Interviewer: The surface this binder covers is mostly a sheet of strands, bordered by loops and helices, on a DUF3870 domain-containing protein from Eubacteriales.

The target sequence is: MEGKTHLFSGHAQLPKGIPMRDHLDRATALLEVDLERHIVVKASFITVLPHTSEFLSSIVKGYDLTQGIGPLIREIEGRAHLNSIRAFCKATEIAYEHYREYIKMLNSVDLDEAGFKSHC

The starting design, a 92-residue minibinder, is: GLEEIYDMLFDFVQAVQEALENPNKEVPFTVDGKTIKLNAKGIIKAFRDFVANILPPKLEGLSEEEKALVKSAVADLLEVFAEIEAELEANN

Predicted structure:
Amino acid sequence: MEGKTHLFSGHAQLPKGIPMRDHLDRATALLEVDLERHIVVKASFITVLPHTSEFLSSIVKGYDLTQGIGPLIREIEGRAHLNSIRAFCKATEIAYEHYREYIKMLNSVDLDEAGFKSHC
Amino acid sequence: GLEEIYDMLFDFVQAVQEALENPNKEVPFTVDGKTIKLNAKGIIKAFRDFVANILPPKLEGLSEEEKALVKSAVADLLEVFAEIEAELEANN
């Protein structure tokens, strides 16, 4: 699995909607992506609450990001009945947006600096 | 290279996650080929040391785009680990 891979991260802080204390749902997602196949090859999910990373990682590993992030978020929400699920989903979306920005940057840099033909 | 950096980041994440089961209990953690016993706060401290002392020379030779990705992931991990550490101190 050691081809050209890159790591994209997202960190989310969401209000809990419980009015007792100023308490935030917080999560970080790490997605390692094979940039030639656009497949998530490894993922981790971190929060102040333990016990969630292996299950979420099993849902996410192998996902083809060229399909967009929506189908993945729906699968996570449908299968992971967790207190912080909205924070995990938002962190995943943020990591995906970083991946999208990086791909766009690579296409722009390749065209501008090297004079190469487009290879998007 | 870059793959080694990613493996080390995932290893730190996995170690913190395992340690959160029993934050005061020391668990085995492998650093630079050596296995030592650290509790949750110890692993987080080891990550800060890794970022300050071990990571910078490993970034040499990476493109600016690759460095930016690594630095972004490191920043997110530093933030979430600080939040975990604060929660451990407030609740323990």

How do the two meet?

Designer: The binder lays its first and third helices across that sheet. Every structure and outcome here is a computed prediction, not a measurement. Each round alters the incumbent, the best design so far, and is compared with it.

Interviewer: The first round makes L69F and I84L in the third helix. Binder Leu69 rests on target His6, Phe8 and Tyr102, and binder Ile84 on target Thr47 and Val48. Is predicted binding unaffected?

Designer: No, it drops, and the model finds no reliable pose. Both replacements are hydrophobic, so shape may be the trouble, at either site.

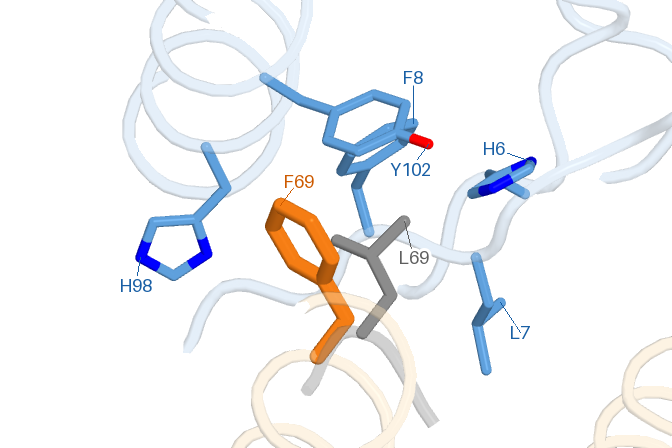
L69F is shown near target His6, Phe8 and Tyr102, with the old side chain gray, the new one orange and target residues blue. Here and below, any dashes link polar atoms that lie close in one sampled model; the text follows the consensus of the predictions, so the two can differ.

Interviewer: Next come L2I, E79D and E83I. Binder Leu2, in the first helix, grazes target Thr5 and His6. In the third, Glu79 and Glu83 contact target His11 and Gln13, and Glu83 forms a salt bridge with target Arg26. A step backward?

Designer: Yes, predicted binding worsens, with no dependable pose. Isoleucine cannot keep that salt bridge, a plausible cost, though the changes aren't separated.

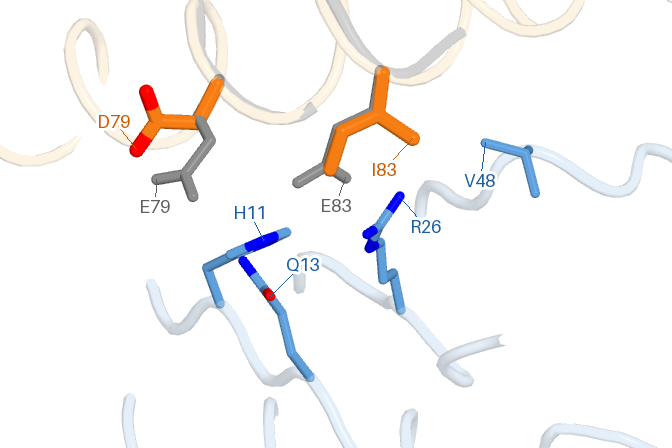
E83I and E79D are overlaid on the earlier pose near target His11, Gln13 and Arg26.

Interviewer: Binder Val13, in the first helix, leans on target Ile46. What is the predicted effect of V13G?

Designer: Improvement, so it carries forward. Glycine hardly reaches Ile46, but binder Gln17 trades its hydrogen bonds to target Phe45 and Ser53 for the backbone of Thr47 and Leu49, and binder Leu20 meets target Val48. Removing bulk may let the helix settle against that loop.

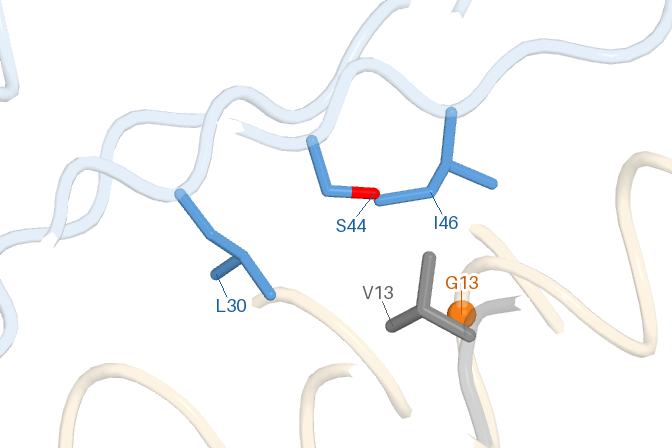
V13G is shown with target Leu30, Ser44 and Ile46.

Interviewer: Binder Val31 sits in a strand, with no lasting target contact. Is the V31A version predicted to be a better binder?

Designer: Yes, and it becomes the incumbent. Ala31 makes no lasting contact either, while binder Gln17 gains packing and a hydrogen bond with target His51. Any effect is presumably indirect.

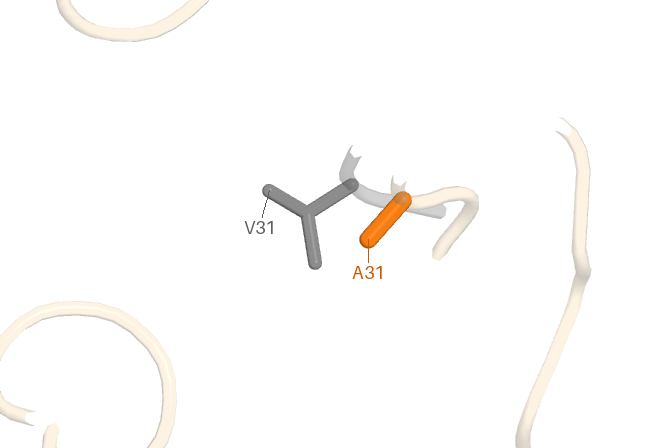
V31A is shown with no target residue near enough to draw.

Interviewer: Binder Ile84 still lies against target Thr47 and Val48. I84T would impair predicted recognition. True?

Designer: True, severely, and no convincing pose remains. Threonine keeps the branching but is smaller and more polar, so this spot probably needs a substantial nonpolar surface.

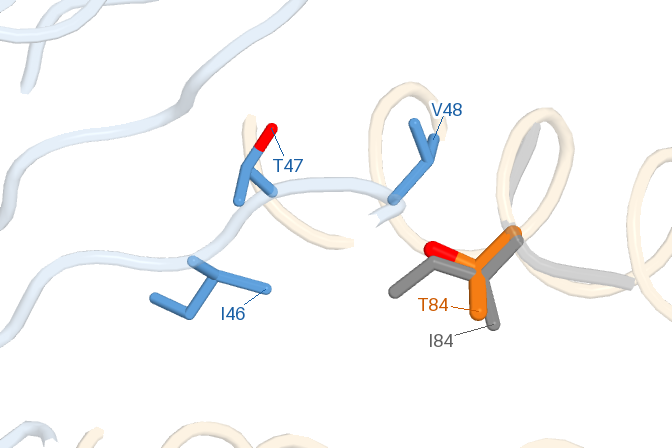
I84T is overlaid on the earlier pose beside target Ile46, Thr47 and Val48.

Interviewer: Now Q17S, L69Q and D76A. Binder Gln17 hydrogen-bonds to target Thr47, Leu49 and His51, and Leu69 covers target His6, Phe8 and Tyr102. Binder Asp76, in the third helix, hydrogen-bonds to target Ser9, Gly10 and Thr28. Does the variant outperform the incumbent?

Designer: No, it is predicted to underperform badly, without a reliable pose. It shortens two polar anchors and puts an amide against aromatic rings, and any of these could be responsible.

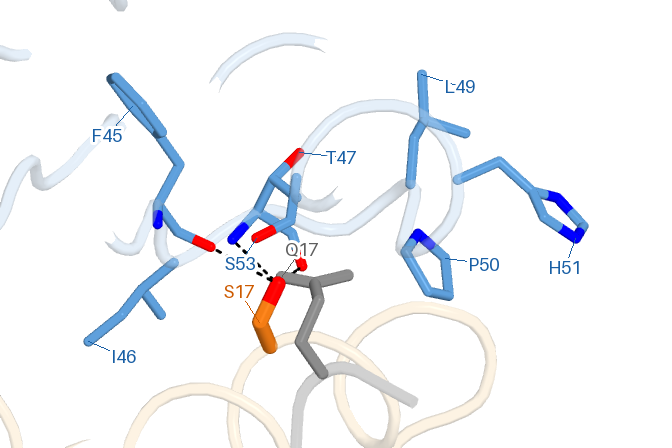
Q17S is shown near target Thr47, Leu49 and His51.

Interviewer: Take E21W, D76Q and I84E. Binder Glu21, in the first helix, touches target Pro50. Asp76 sits on target Ser9, Gly10 and His11, and Ile84 on target Thr47 and Val48. Would binding stay the same?

Designer: No, it is expected to fall sharply, and the model cannot place the binder confidently. A charge at 84 fits poorly with what threonine suggests, but the other changes may contribute.

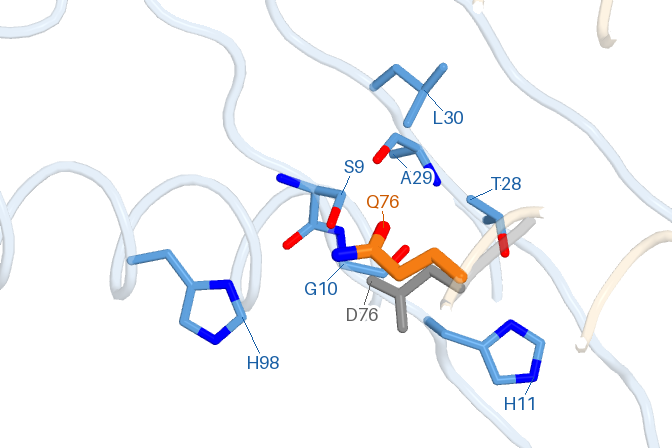
D76Q is overlaid on the earlier pose near target Ser9, Gly10, His11 and Thr28.

Interviewer: What about E21N with A73I? Binder Glu21 touches target Pro50, and Ala73, in the third helix, touches target Leu7. Is that a step backward?

Designer: No, a predicted step forward, and both are kept. Asn21 hydrogen-bonds to target Ser53 and the His51 backbone, while Ile73 spans target Leu7 and Ser9. Those gains may outweigh the costs: binder Tyr6 loses its hydrogen bond to target Leu7, and binder Asp7 nears the like-charged target Glu32. Neither change can claim the credit alone.

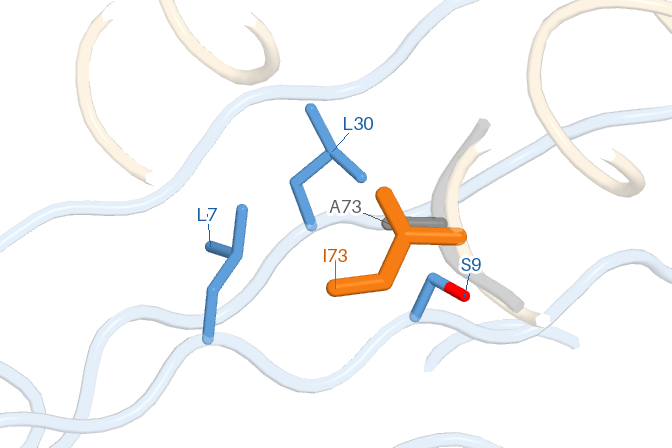
A73I is shown with target Leu7, Ser9 and Leu30.

Interviewer: Then I73Y and E83W. Binder Ile73 covers target Leu7 and Ser9, while Glu83 touches target Val48 and pairs with Arg26. A verdict on the predicted consequence?

Designer: Decline. It is steep, and leaves no trustworthy pose. The large rings may crowd the interface, and tryptophan cannot supply the salt bridge.

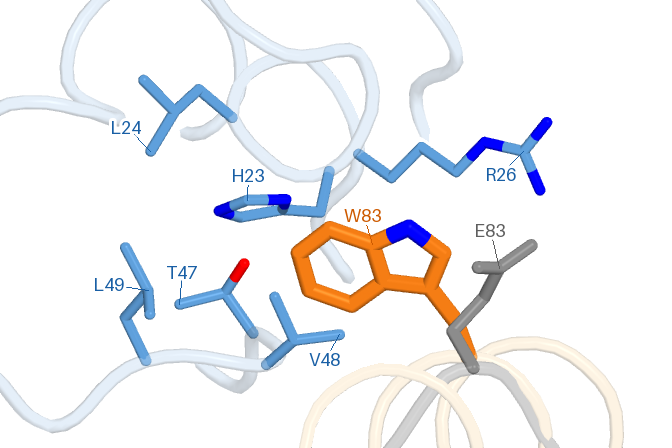
E83W is overlaid on the earlier pose near target Leu24, Arg26 and Val48.

Interviewer: Consider L20I and V80N. Binder Leu20, in the first helix, now only brushes target Thr47, Val48 and Pro50. Val80, in the third, sits on target His11, Thr28 and Ile46. Is this a better binder?

Designer: No, a much poorer one by prediction. The pose moves, and neither new residue holds a lasting contact. An amide may suit the patch around Ile46 badly, though L20I could share the blame.

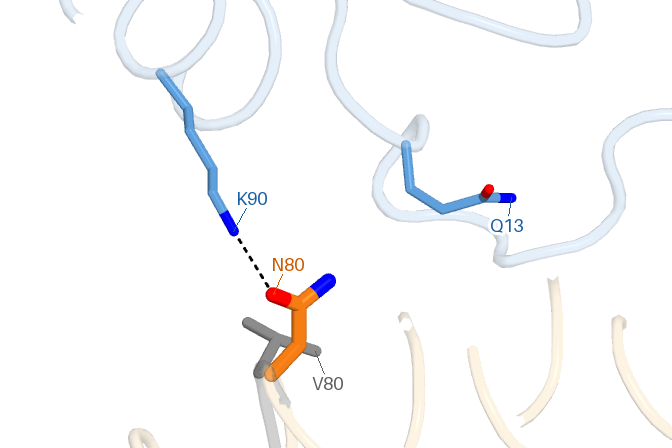
V80N is shown near target Gln13 and Lys90, with the old binder overlaid on the new pose.

Interviewer: Next are Y6H, R48E and P57S. Binder Tyr6, in the first helix, lies on target His6 and Leu7. Arg48 and Pro57, in the second, have no lasting target contact. Would these impair recognition?

Designer: No, predicted recognition improves, and all three join the incumbent. The binder's new His6 keeps the packing and restores the hydrogen bond to the target's Leu7 backbone, although binder Gln17 loses its bond to target His51. Glu48 and Ser57 make no lasting contact, but indirect help from them cannot be excluded.

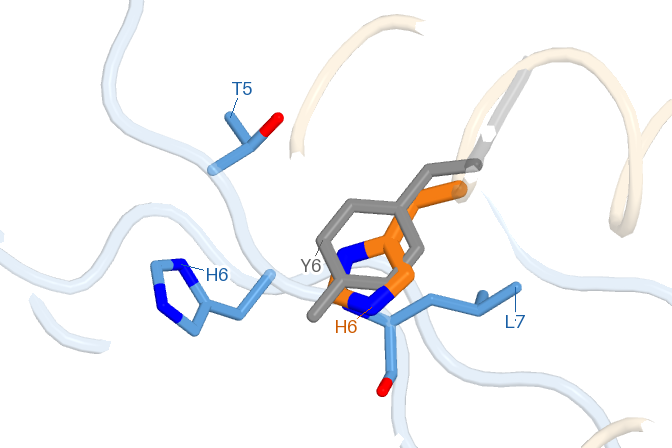
Y6H is shown with target Thr5, His6 and Leu7.

Interviewer: Q17S and D76Q now come as a pair. Binder Gln17 bonds to the backbone of target Thr47 and Leu49, and Asp76 to target Ser9 and Thr28. Does this outperform the incumbent?

Designer: No, it falls far short in the prediction, with no credible pose. Both stay polar, but one is shorter and the other longer and uncharged, so reach or charge may matter.

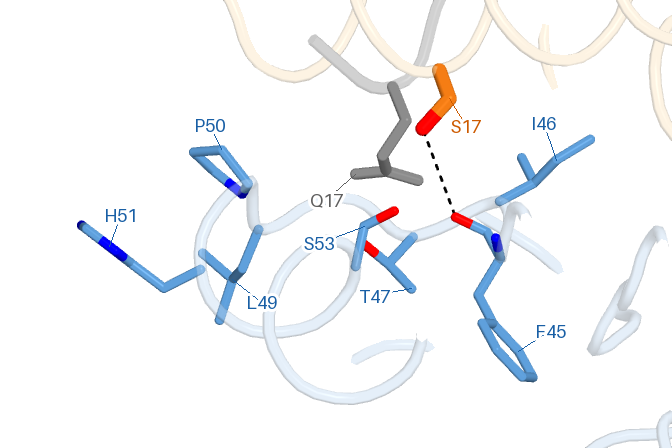
Q17S is shown beside target Ile46, Thr47, Leu49 and His51.

Interviewer: Try H6F and N21E. Binder His6 lies on target His6 and Leu7, bonding to the latter's backbone, and Asn21 bonds to target His51 and Ser53. Is predicted binding unaffected?

Designer: Yes, essentially, so the incumbent stays. Phe6 keeps the packing without the hydrogen bond, and Glu21 returns to target Pro50, joined by binder Leu20. Either those hydrogen bonds are dispensable or the packing compensates.

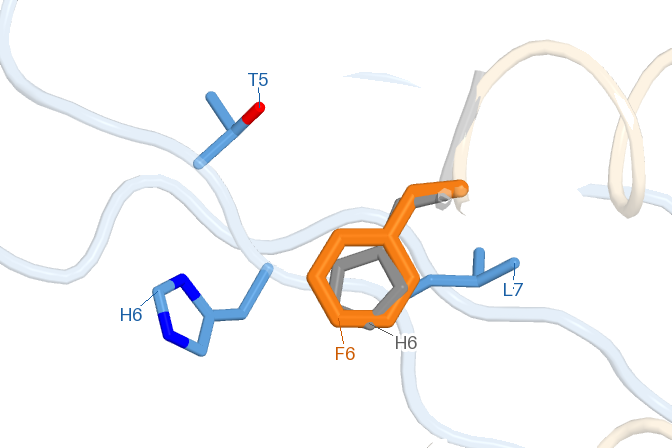
H6F is shown with target Thr5, His6 and Leu7.

Interviewer: Now K25E, E79D and E87Q. Binder Lys25, in a loop, skims target Pro50. In the third helix, Glu79 touches target His11 and Glu87 touches target Val48. A step backward?

Designer: Yes, a large predicted one. Glu25 has no lasting contact, yet Asp79 bonds to target His11 and forms a salt bridge with Arg26, and Gln87 bonds to the target's His23 backbone. Binder Gln17, however, loses target Leu49 and His51, which may cost more than the new contacts return.

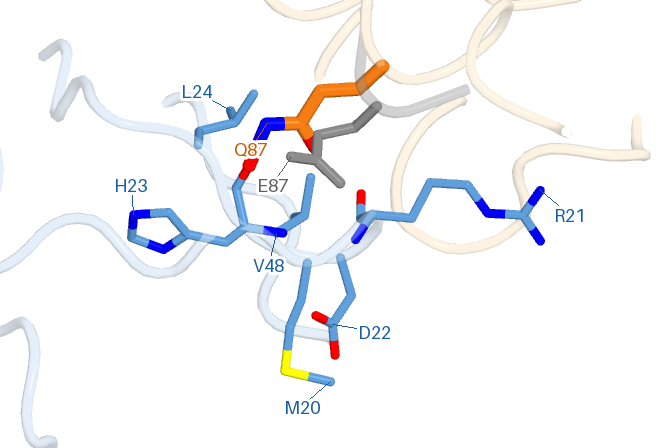
E87Q is shown near target His23, Leu24 and Val48.

Interviewer: Binder Leu20 rests on target Val48 in the incumbent. What is the predicted effect of L20Y?

Designer: Decline, and a large one. Tyr20 still touches Val48 and adds a hydrogen bond to its backbone. But binder Gln17 loses target Leu49 and His51, and Asn21 loses His51 too, so the bigger ring probably displaces its neighbours.

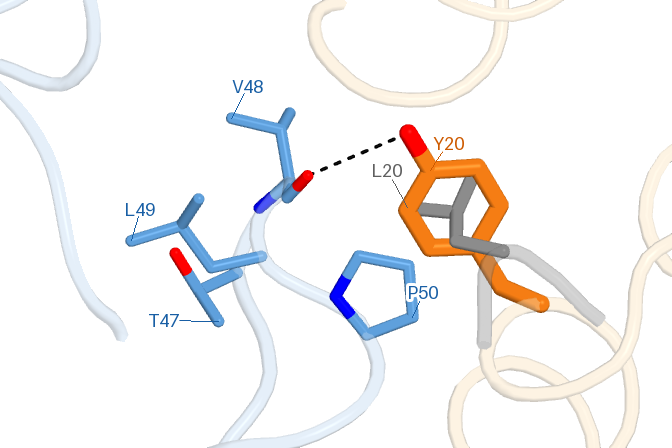
L20Y is shown with target Thr47, Val48, Leu49 and Pro50.

Interviewer: Back to binder Ile84, against target Thr47 and Val48. Does I84K make a better binder?

Designer: No, the prediction is far poorer, with no reliable pose. Lysine has a long carbon chain, but its charged tip seems ill suited to this largely nonpolar spot.

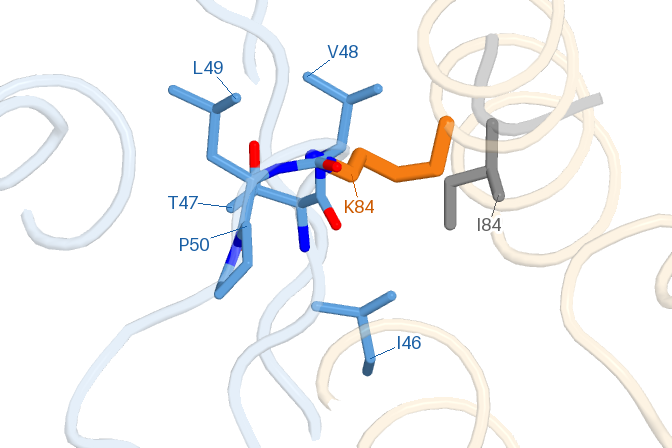
I84K is overlaid on the earlier pose near target Ile46, Thr47 and Val48.

Interviewer: Binder Gln17 touches target Ile46 and His51 and bonds to the backbone of Thr47 and Leu49. Q17H would impair recognition. True?

Designer: True, predicted recognition suffers greatly. His17 merely rests on target Ser53. Binder Leu20 leaves target Val48 and Asn21 loses its bond to Ser53, though binder Gln14 gains one to target Ser44. The ring probably cannot match glutamine's flexible reach to the loop backbone.

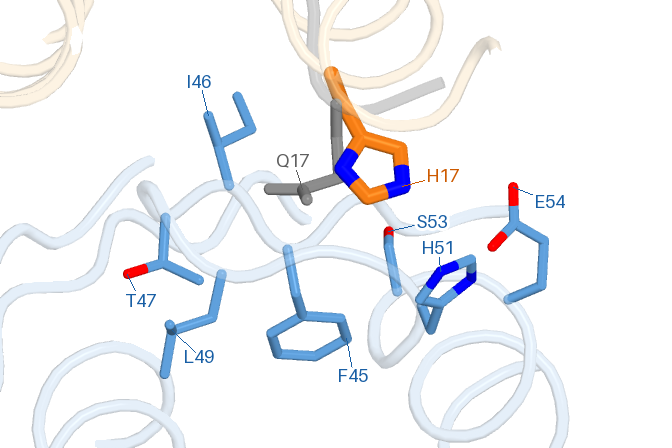
Q17H is shown near target Thr47, Leu49, His51 and Ser53.

Interviewer: Take H6Y with E79A. Binder His6 touches target His6 and bonds to the Leu7 backbone, while Glu79 lies on target His11. Does this outperform the incumbent?

Designer: No, it is modelled to do far worse. Both new residues keep their packing, but Tyr6 lacks the hydrogen bond, and the binder shifts, loosening the hold of Gln17 and Leu20 on the target loop. Earlier incumbents carry Tyr6, and the local contacts don't explain so large a loss.

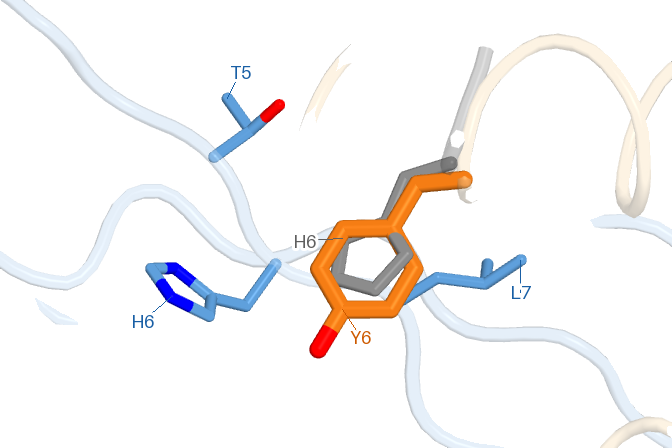
H6Y is shown with target Thr5, His6 and Leu7.

Interviewer: Binder Phe10, in the first helix, nestles among target Leu7, Leu30, Lys42, Ala43 and Ser44. Would F10Y leave binding unaffected?

Designer: No, predicted binding drops heavily, and no dependable pose emerges. Tyrosine adds only a hydroxyl, so the site probably lacks either room or a partner for it.

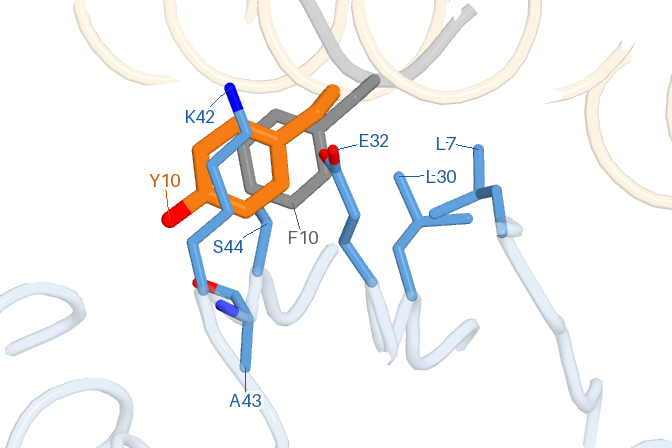
F10Y is overlaid on the earlier pose among target Leu7, Leu30, Lys42, Ala43 and Ser44.

Interviewer: Which design is best overall?

Designer: The one carrying Y6H, V13G, E21N, V31A, R48E, P57S and A73I. It is predicted to bind far better than the start, with a confidently modelled interface.

Its sequence is: GLEEIHDMLFDFGQAVQEALNNPNKEVPFTADGKTIKLNAKGIIKAFEDFVANILPSKLEGLSEEEKALVKSIVADLLEVFAEIEAELEANN

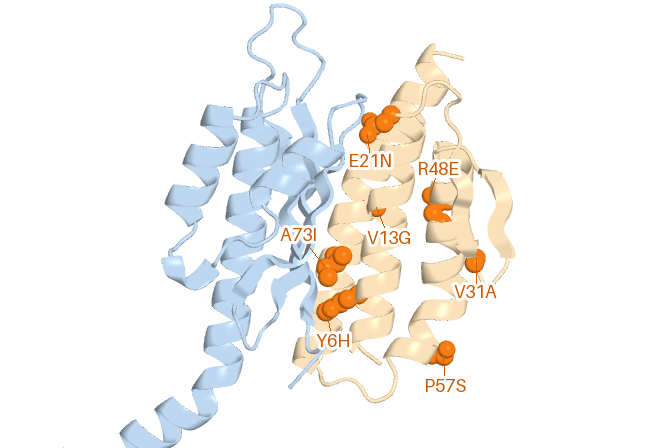
The final complex shows the target in pale blue, the binder in pale orange and the side chains that differ from the start as orange spheres.

Interviewer: So what does this target want from a binder?

Designer: The predictions favor closely fitted nonpolar side chains: binder Phe10 by target Leu7 and Leu30, and Leu20 and Ile84 by target Val48. They favor glycine over valine at binder position 13, and Gln17 bonding to the backbone of the target loop. Single changes support each of these.

Evidence from combined changes is weaker, but favors keeping binder Leu69 against target Phe8 and Tyr102, Ile73 on Leu7, Val80 on Ile46, Asp76 bonded to Ser9, and Glu83 paired with Arg26. Binder positions 6 and 21 appear more tolerant.

The predictions argue against polar or charged residues at 84, tyrosine at 10 or 20, and new contacts that come at the price of Gln17's hold on the loop.